The target was ribosomal RNA large subunit methyltransferase H from Bacillota, an enzyme that methylates 23S rRNA; the sequence used may represent a single domain. Its binding site comprised the end of a helix and the loop following it, together with neighbouring strands and loops. The binder was an antibody Fv, numbered here sequentially along each chain. All structures and effects on binding described below come from computational prediction, and real molecules may behave differently.

Target sequence: MKFKVFAVGDKIEKFYLEAIKEYEKRLSRYCDIKLIHIKKEEQLQSKLRSNSFVIAVSTTEQPISSEDLASKIDNWALTGSSDVSIVIGGNDFPHHDIVTLSQMEMDVGLKTTILFEQVYRAYRIINNHPYHK

Starting antibody: VH: EVQLQESGPSLVKPSQTLSLTCSVTGDSISSGGWSWIRKFPGNKLEYMGYISSTGRTRYHPSLKSRISITRDTSKNQYYLQLNSVTTEDTATYYCARSAVPYWGQGTSVTVSS VL: DIVLTQSPATLSVTPGDSVSLSCRASQSIHMYLHWYQQKSHESPRLLIKYANQSMSGIPSRFSGSGSGTDFTLSINSVETEDFGMYFCQQTNKTPFTFGGGTKLEIK

This is the structural model for those sequences.
């Protein structure tokens, strides 16, 4: 399972990058996940592979539970969607599904940190490893 | 090229266990997930369950109490066990790579006295 | 369980006709819909994944459209090798489910 997390925005504060790196390290036993910082949205289209499965993170739908996110990740692995692109901070790009973590507006660095933690939590749920209560 | 071949009995008596083998060539069964799907008379398809690249299983809720999917990585094979079969389990059984792209040829199984 | 209803059950056409096959979901499945072809004595073959992504090697006369609950497989200028069964499958929620199929047959 491979995730590319595209964070679209001018800046990601260093303390968010440090937190993201910690979850990236913890996730290495479950998947290949990496952060790709995009400063301008128009650069996003050229970086999305045409055959990748694309998820938009938005504020416009009902928030997903940690259990439902785990179920989505498990289903993606099953259906041969082994290369998943998750986009945070973009507005106008092609995508296959939408995930809402929160309806609150947040800094892109914070949203990205939350996404990494929730992907980690999802793998703890999927594998019945202690972490999720 | 990945190839999948089902093998096992074509006739099983009610209340017995149906046991099928899927032999995989052209890829390691440790590299991905593997599924069992069945087609009933009348062209109705049912996704039965899978085993992941790490050996974790997920089953259709209606089958959960009597299905088992296992693997032997040294033989590059994975297996279906379906306990306590009835005539309603009569179907063509397919093994498949993940839920989507590569299906075996199918094996017909009749459950009858 | 998410029910997929395919219509029509049978579609009789002459080679060269353009046709549309319908798949309707009992609740939103977003774009988690896949189309298969199964010819006599063959295993199912994936044509379209995620509603509209054609698989490599699939003829361009096949196309998929729709999202949410209503989905269509279109075949422009049906050829003789296209006759057979067509199934839709959803992978939005477990258990994954299939439609009942549409038989495409020669008129």
């Amino acid at each position: 399972m491979k995730f590319k997390v595209f964070a679209v925005g001018d800046k990601i504060e260093k303390f968010y990058l440090e937190a993201i790196k910690e979850y990236e390290k913890r996730l290495s036993r479950y998947c290949d996940i990496k952060l790709i910082h995009i400063k301008k949205e128009e650069q996003l289209q050229s970086k999305l592979r045409s055959n990748s499965f694309v998820i938009a993170v938005s504020t416009t739908e009902q928030p997903i539970s940690s259990e439902d996110l785990a179920s989505k990740i498990d289903n993606w692995a099953l259906t041969g969607s082994s290369d998943v692109s998750i986009v945070i901070g973009g507005n106008d790009f092609p995508h296959h599904d939408i995930v809402t973590l929160s309806q609150m507006e947040m800094d892109v660095g914070l949203k990205t940190t939350i996404l990494f933690e929730q992907v980690y939590r999802a793998y703890r749920i999927i594998n019945n490893h202690p972490y999720h209560k | 090229e990945v190839q999948l071949q089902e093998s096992g009995p074509s006739l099983v008596k009610p209340s017995q266990t149906l046991s099928l083998t899927c032999s995989v060539t052209g890829d390691s069964i440790s590299s991905g997930g593997w599924s069992w799907i069945r087609k009933f008379p009348g062209n109705k398809l049912e996704y039965m369950g899978y085993i992941s690249s790490t050996g974790r299983t997920r089953y259709h809720p209606s089958l959960k109490s009597r299905i088992s999917i296992t693997r032997d990585t040294s033989k590059n094979q994975y297996y279906l066990q379906l306990n306590s079969v009835t005539t309603e389990d009569t179907a063509t059984y397919y093994c498949a790579r993940s839920a989507v792209p590569y299906w075996g040829q199918g094996t017909s199984v009749t459950v009858s006295s | 369980d998410i029910v997929l209803t395919q219509s029509p059950a049978t579609l009789s056409v002459t080679p060269g006709d353009s046709v549309s096959l319908s798949c309707r979901a009992s609740q939103s499945i977003h774009m988690y819909l896949h189309w298969y072809q199964q010819k006599s004595h063959e295993s199912p073959r994936l044509l379209i994944k995620y509603a509209n992504q054609s698989m490599s090697g699939i003829p361009s006369r096949f196309s998929g459209s729709g999202s949410g609950t209503d989905f269509t497989l279109s075949i422009n200028s049906v050829e003789t090798e296209d006759f057979g069964m067509y199934f839709c499958q959803q992978t939005n929620k477990t258990p994954f489910t299939f439609g009942g199929g549409t038989k495409l047959e020669i008129k």

In the starting model, the heavy chain approached target Asp74 and Leu78. Heavy-chain Arg56 and Arg58 formed salt bridges with the aspartate, while Ser98 and Ala99 of the same chain hydrogen-bonded to the leucine's backbone. The light chain covered target Thr79 and an adjoining surface that included Phe53, Trp76, His96 and Asp97. Each variant was built on, and compared with, the best design up to that point, called the template.

Light-chain Thr91→Gln gave a large predicted loss of binding. The threonine, in CDR-L3, had rested against target Thr79, but with glutamine the antibody could not be placed reliably on the target. Glutamine is longer and ends in an amide that needs hydrogen-bond partners, so it may have been difficult to accommodate at such close quarters. The starting design remained the template.

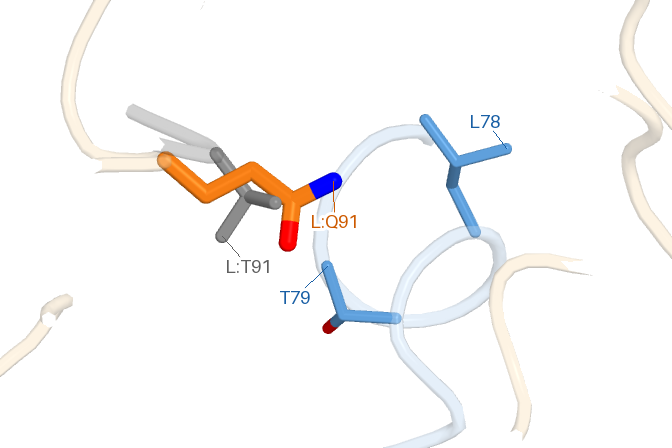
Light-chain Thr91→Gln near target Leu78 and Thr79, with the old side chain in gray, the new one in orange and target residues in blue. Dashes in these pictures mark polar contacts in a single prediction; only those that persist from model to model count as bonds in the text.

Heavy-chain Tyr50→Phe was predicted to impair binding and was not kept. This CDR-H2 tyrosine had lain against target Leu78 and hydrogen-bonded to target Asp74. Phenylalanine preserved the leucine contact but had no hydroxyl to offer the aspartate, and heavy-chain Val100 also lost contact with target Thr79. The hydroxyl therefore appeared useful in this setting, either through its own bond or by helping to position nearby residues.

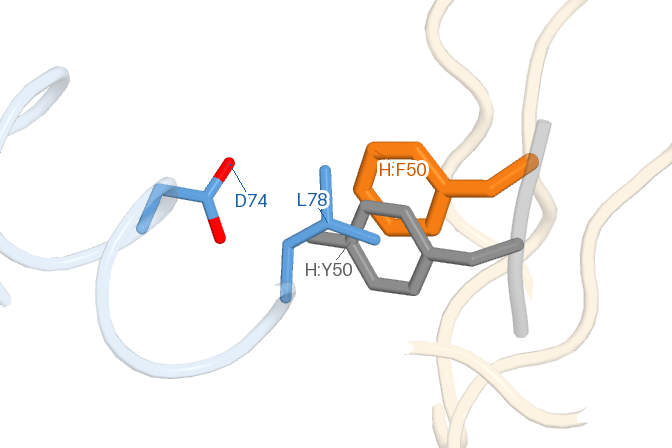
Heavy-chain Tyr50→Phe beside target Asp74 and Leu78.

Light-chain Gln53→Ile produced a predicted gain. In CDR-L2, the glutamine had hydrogen-bonded to target His96. Isoleucine instead made nonpolar contact with that histidine and with target Asn51, while the adjacent light-chain Asn52 picked up a hydrogen bond to the histidine. The exchange seems to have added close packing without leaving the histidine short of a polar partner. This variant became the template.

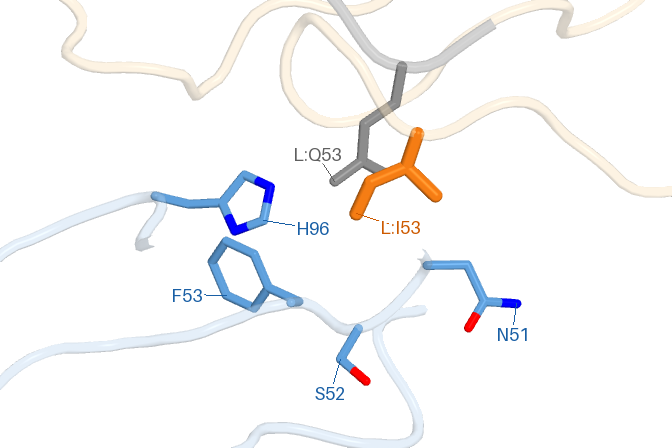
Light-chain Gln53→Ile among target Asn51, Ser52, Phe53 and His96.

Heavy-chain Ser98→Arg + light-chain Thr91→Tyr was predicted to impair binding severely. In the template, the CDR-H3 serine only grazed target Leu78, Thr79 and Gly80, and the threonine met target Thr79. The double mutant yielded no dependable model of the complex. Both replacements were much bulkier and faced the same short stretch of target, which suggested crowding, although their effects could not be separated. Neither was retained.

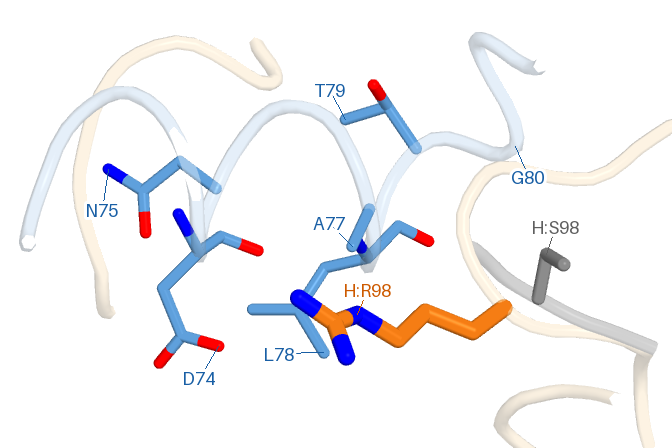
Heavy-chain Ser98→Arg, laid onto the template's pose, near target Ala77, Leu78, Thr79 and Gly80.

With heavy-chain Tyr50→Phe + light-chain Ile53→Pro, the prediction was a large loss, and the template stood. Phenylalanine again kept the contact with target Leu78. Proline, however, made no consistent contact where isoleucine had reached target Asn51 and His96. Light-chain Asn52 lost its hydrogen bond to the histidine, although light-chain Tyr50 now touched that residue. Proline restricts the backbone and may have reshaped CDR-L2, compounding a heavy-chain mutation that had already been unfavourable alone.

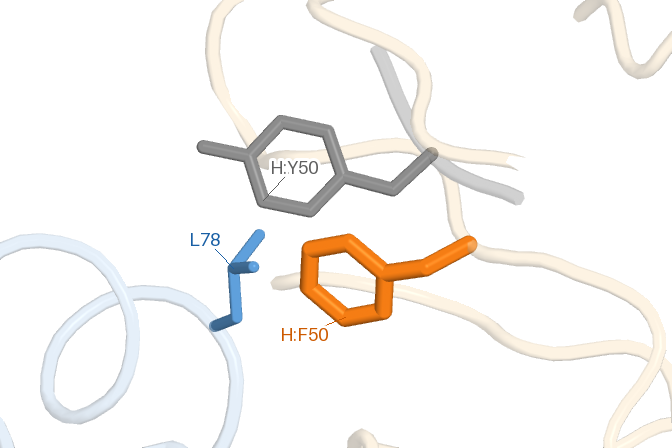
Heavy-chain Tyr50→Phe next to target Leu78.

Heavy-chain Thr54→Asn left predicted binding essentially unchanged. The CDR-H2 threonine had no persistent contact with the target, whereas asparagine reached target Asn127 and formed a hydrogen bond. Such a bond at the edge of an interface often does little more than replace bonds to water, which may explain the lack of benefit. The template kept its threonine.

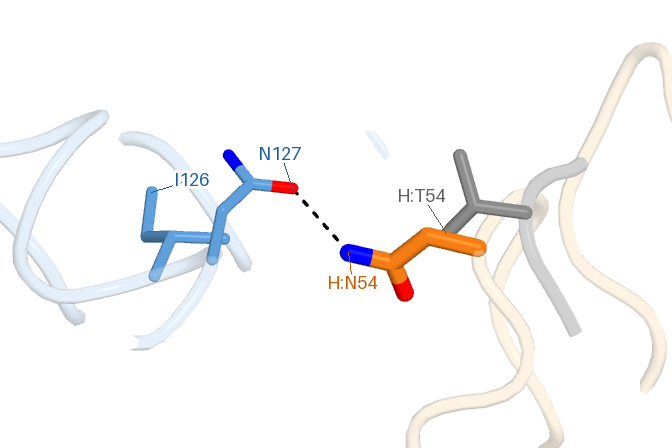
Heavy-chain Thr54→Asn near target Ile126 and Asn127.

Light-chain Tyr32→Gly + Ile53→Val led to a large predicted loss and was discarded. The CDR-L1 tyrosine had fitted against target Phe53, Trp76 and Asp97, hydrogen-bonding to the tryptophan and the aspartate. Glycine and valine each merely brushed target His96, and the bond from light-chain Asn52 to that histidine disappeared. New contacts arose elsewhere, from heavy-chain Arg58 to target Ser71 and from light-chain His30 to target Glu61 and Asp97, suggesting that the antibody had shifted. Removal of the aromatic side chain was the likelier cause, but the shorter valine could also have contributed.

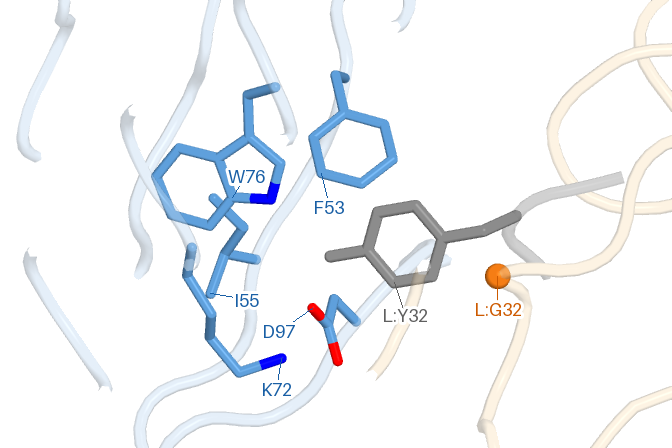
Light-chain Tyr32→Gly facing target Phe53, Ile55, Lys72, Trp76 and Asp97.

Light-chain Tyr50→Lys was predicted to impair binding greatly. This CDR-L2 tyrosine had pressed against target Phe53 and Ser81 and hydrogen-bonded to target Thr79 and Ser81. With lysine, the position of the antibody became uncertain. A flexible, charged chain was probably a poor substitute for a rigid ring that both covered nonpolar surface and held a hydroxyl in place. The tyrosine was kept.

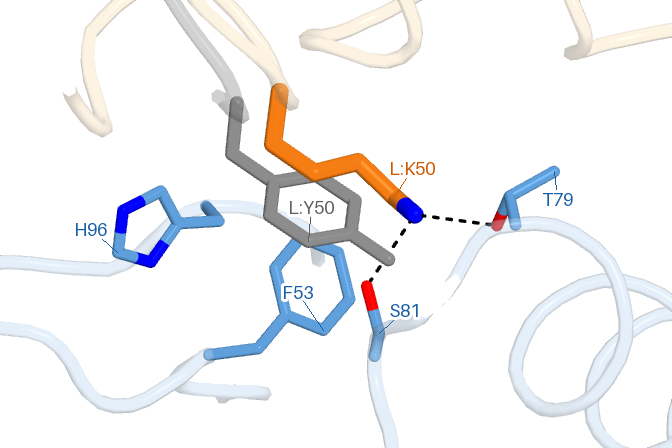
Light-chain Tyr50→Lys near target Phe53, Thr79, Ser81 and His96.

For heavy-chain Arg56→Leu + light-chain Tyr32→Phe, the result was a large predicted loss, leaving the template unchanged. The CDR-H2 arginine had formed a salt bridge with target Asp74 and touched target Ile126, while the tyrosine had hydrogen-bonded to target Trp76 and Asp97. No trustworthy binding arrangement emerged for the variant. Leucine lacks the charge and phenylalanine the hydroxyl, so the mutations removed partners for separate target aspartates. Either change, or the two together, could have been responsible.

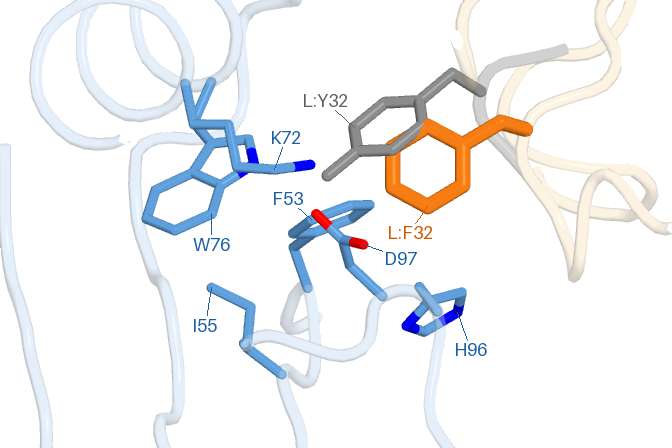
Light-chain Tyr32→Phe near target Phe53, Trp76, His96 and Asp97.

Light-chain Thr91→Val was predicted to improve binding. Valine has nearly the shape of threonine, with a methyl group in place of the hydroxyl, and it maintained the contact with target Thr79. Around it, light-chain His34 and the framework residue light-chain Lys49 gained hydrogen bonds to the backbone of target Thr79 and Gly80, respectively, and light-chain Phe96 settled against target Thr79. Together with the glutamine and tyrosine variants, this suggested a confined space best filled by a small nonpolar side chain. The valine joined the template.

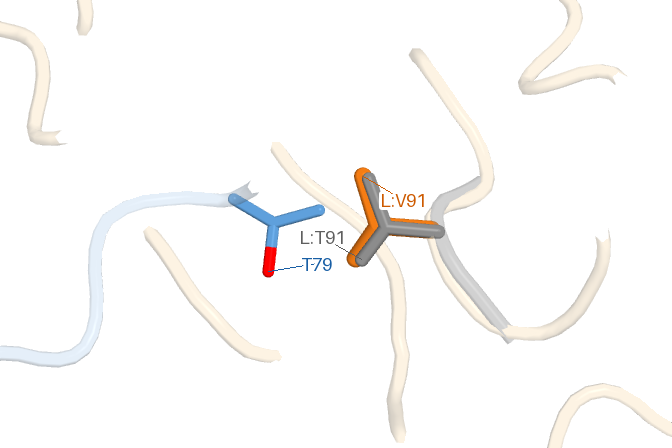
Light-chain Thr91→Val against target Thr79.

Heavy-chain Tyr50→Pro + light-chain Tyr50→Lys caused a large predicted loss and was rejected. Proline still touched target Leu78 but could not supply the tyrosine's hydrogen bond to target Asp74. Lysine contacted target Phe53 and hydrogen-bonded to target Ser81, but the bond to target Thr79 was gone. A hydrogen bond gained between heavy-chain Ser98 and the backbone of target Leu78 evidently did not compensate. Since the lysine alone had been highly unfavourable, the cost of the proline could not be judged.

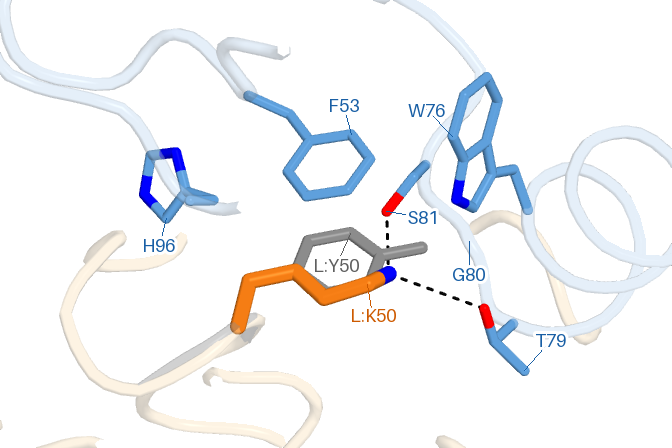
Light-chain Tyr50→Lys among target Phe53, Trp76, Thr79, Gly80, Ser81 and His96.

Heavy-chain Gly33→Phe + Ser98→Asn brought a predicted gain and became the template. The CDR-H1 glycine had made no steady contact, whereas phenylalanine lay against target Ala77 and Leu78. Asparagine kept the serine's contact with the leucine and added a hydrogen bond to the alanine's backbone. Light-chain Tyr50 also gained a bond to the backbone of target Ser81, and light-chain Val91 a backbone hydrogen bond with target Asn75.

These additions came at the expense of hydrogen bonds from heavy-chain Tyr50 to target Asp74 and from heavy-chain Arg58 to target Asn75, so neither bond appeared indispensable. Closer coverage of the helix end plausibly outweighed them, with asparagine small enough to fit where arginine may not have. Neither mutation was examined alone, and the gain belonged to the pair.

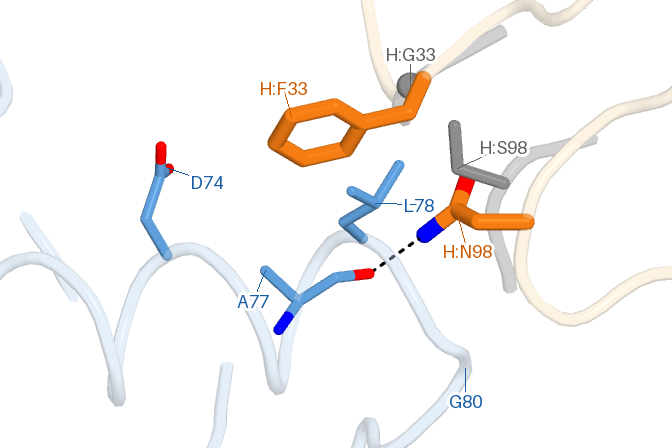
Heavy-chain Gly33→Phe + Ser98→Asn around target Asp74, Ala77, Leu78 and Gly80.

Heavy-chain Ile29→Val made no appreciable difference to predicted binding. Neither side chain made sustained contact with the target, and this conservative shortening within CDR-H1 presumably left the loop's shape intact. Isoleucine stayed in the template.

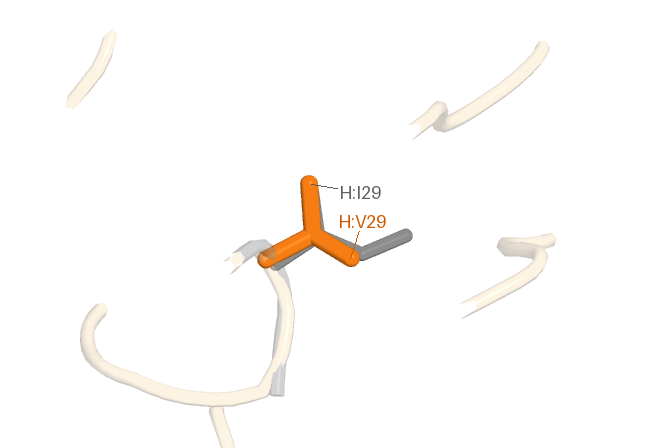
Heavy-chain Ile29→Val, with no target residue close enough to be drawn.

Light-chain Met31→Leu resulted in a predicted loss and was not adopted. At this CDR-L1 position, both methionine and leucine lay against target His96, so the contacts did not explain the difference. The unbranched, more flexible methionine may simply have conformed better to the histidine ring.

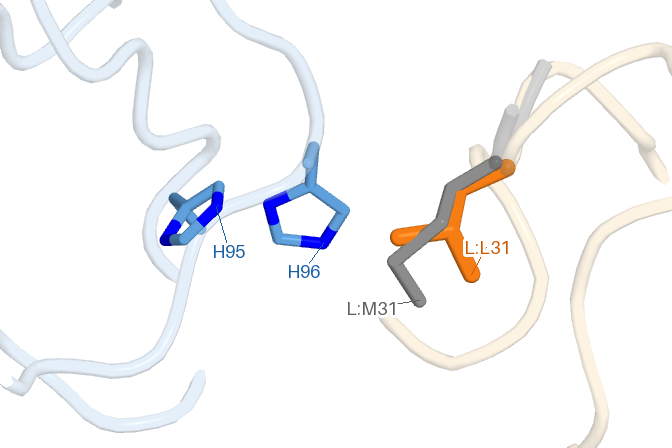
Light-chain Met31→Leu beside target His95 and His96.

The best design overall combined heavy-chain Gly33→Phe + Ser98→Asn with light-chain Gln53→Ile + Thr91→Val. It showed a large predicted gain over the starting antibody, and its interface was modelled with confidence.

Final antibody: VH: EVQLQESGPSLVKPSQTLSLTCSVTGDSISSGFWSWIRKFPGNKLEYMGYISSTGRTRYHPSLKSRISITRDTSKNQYYLQLNSVTTEDTATYYCARNAVPYWGQGTSVTVSS VL: DIVLTQSPATLSVTPGDSVSLSCRASQSIHMYLHWYQQKSHESPRLLIKYANISMSGIPSRFSGSGSGTDFTLSINSVETEDFGMYFCQQVNKTPFTFGGGTKLEIK

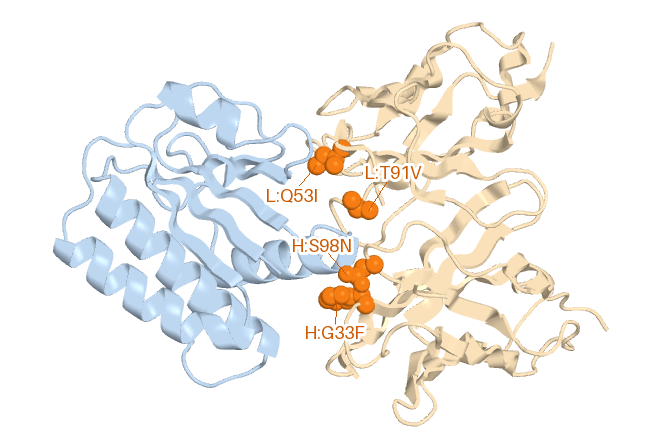
The whole final complex, with the target in pale blue, the antibody in pale orange and the side chains that differ from the start as orange spheres.

For this target, the predictions favoured a close fit around the stretch from Ala77 to Ser81, combining nonpolar contact with hydrogen bonds to its backbone. Heavy-chain Phe33 and Asn98, as a pair, suited target Ala77 and Leu78, alongside heavy-chain Tyr50 and light-chain Phe96. Target Thr79 was best met by a small, branched, nonpolar residue at light-chain position 91. The surface around target Phe53 favoured tyrosines at light-chain positions 32 and 50, whose rings supplied packing and whose polar groups could reach target Trp76, Asp97 and Thr79. Near target His96, the preferred arrangement was light-chain Ile53 and Met31, with light-chain Asn52 as a hydrogen-bond partner. Heavy-chain Arg56 remained the charged partner of target Asp74, although its contribution was never isolated.

The predictions disfavoured a longer polar residue at light-chain position 91, lysine at light-chain position 50, leucine at light-chain position 31 and removal of the hydroxyl from heavy-chain Tyr50. On the less certain evidence of paired mutations, they also argued against replacing light-chain Tyr32, placing arginine at heavy-chain position 98 or introducing proline at these contact positions. An extra hydrogen bond at the rim brought no predicted benefit by itself.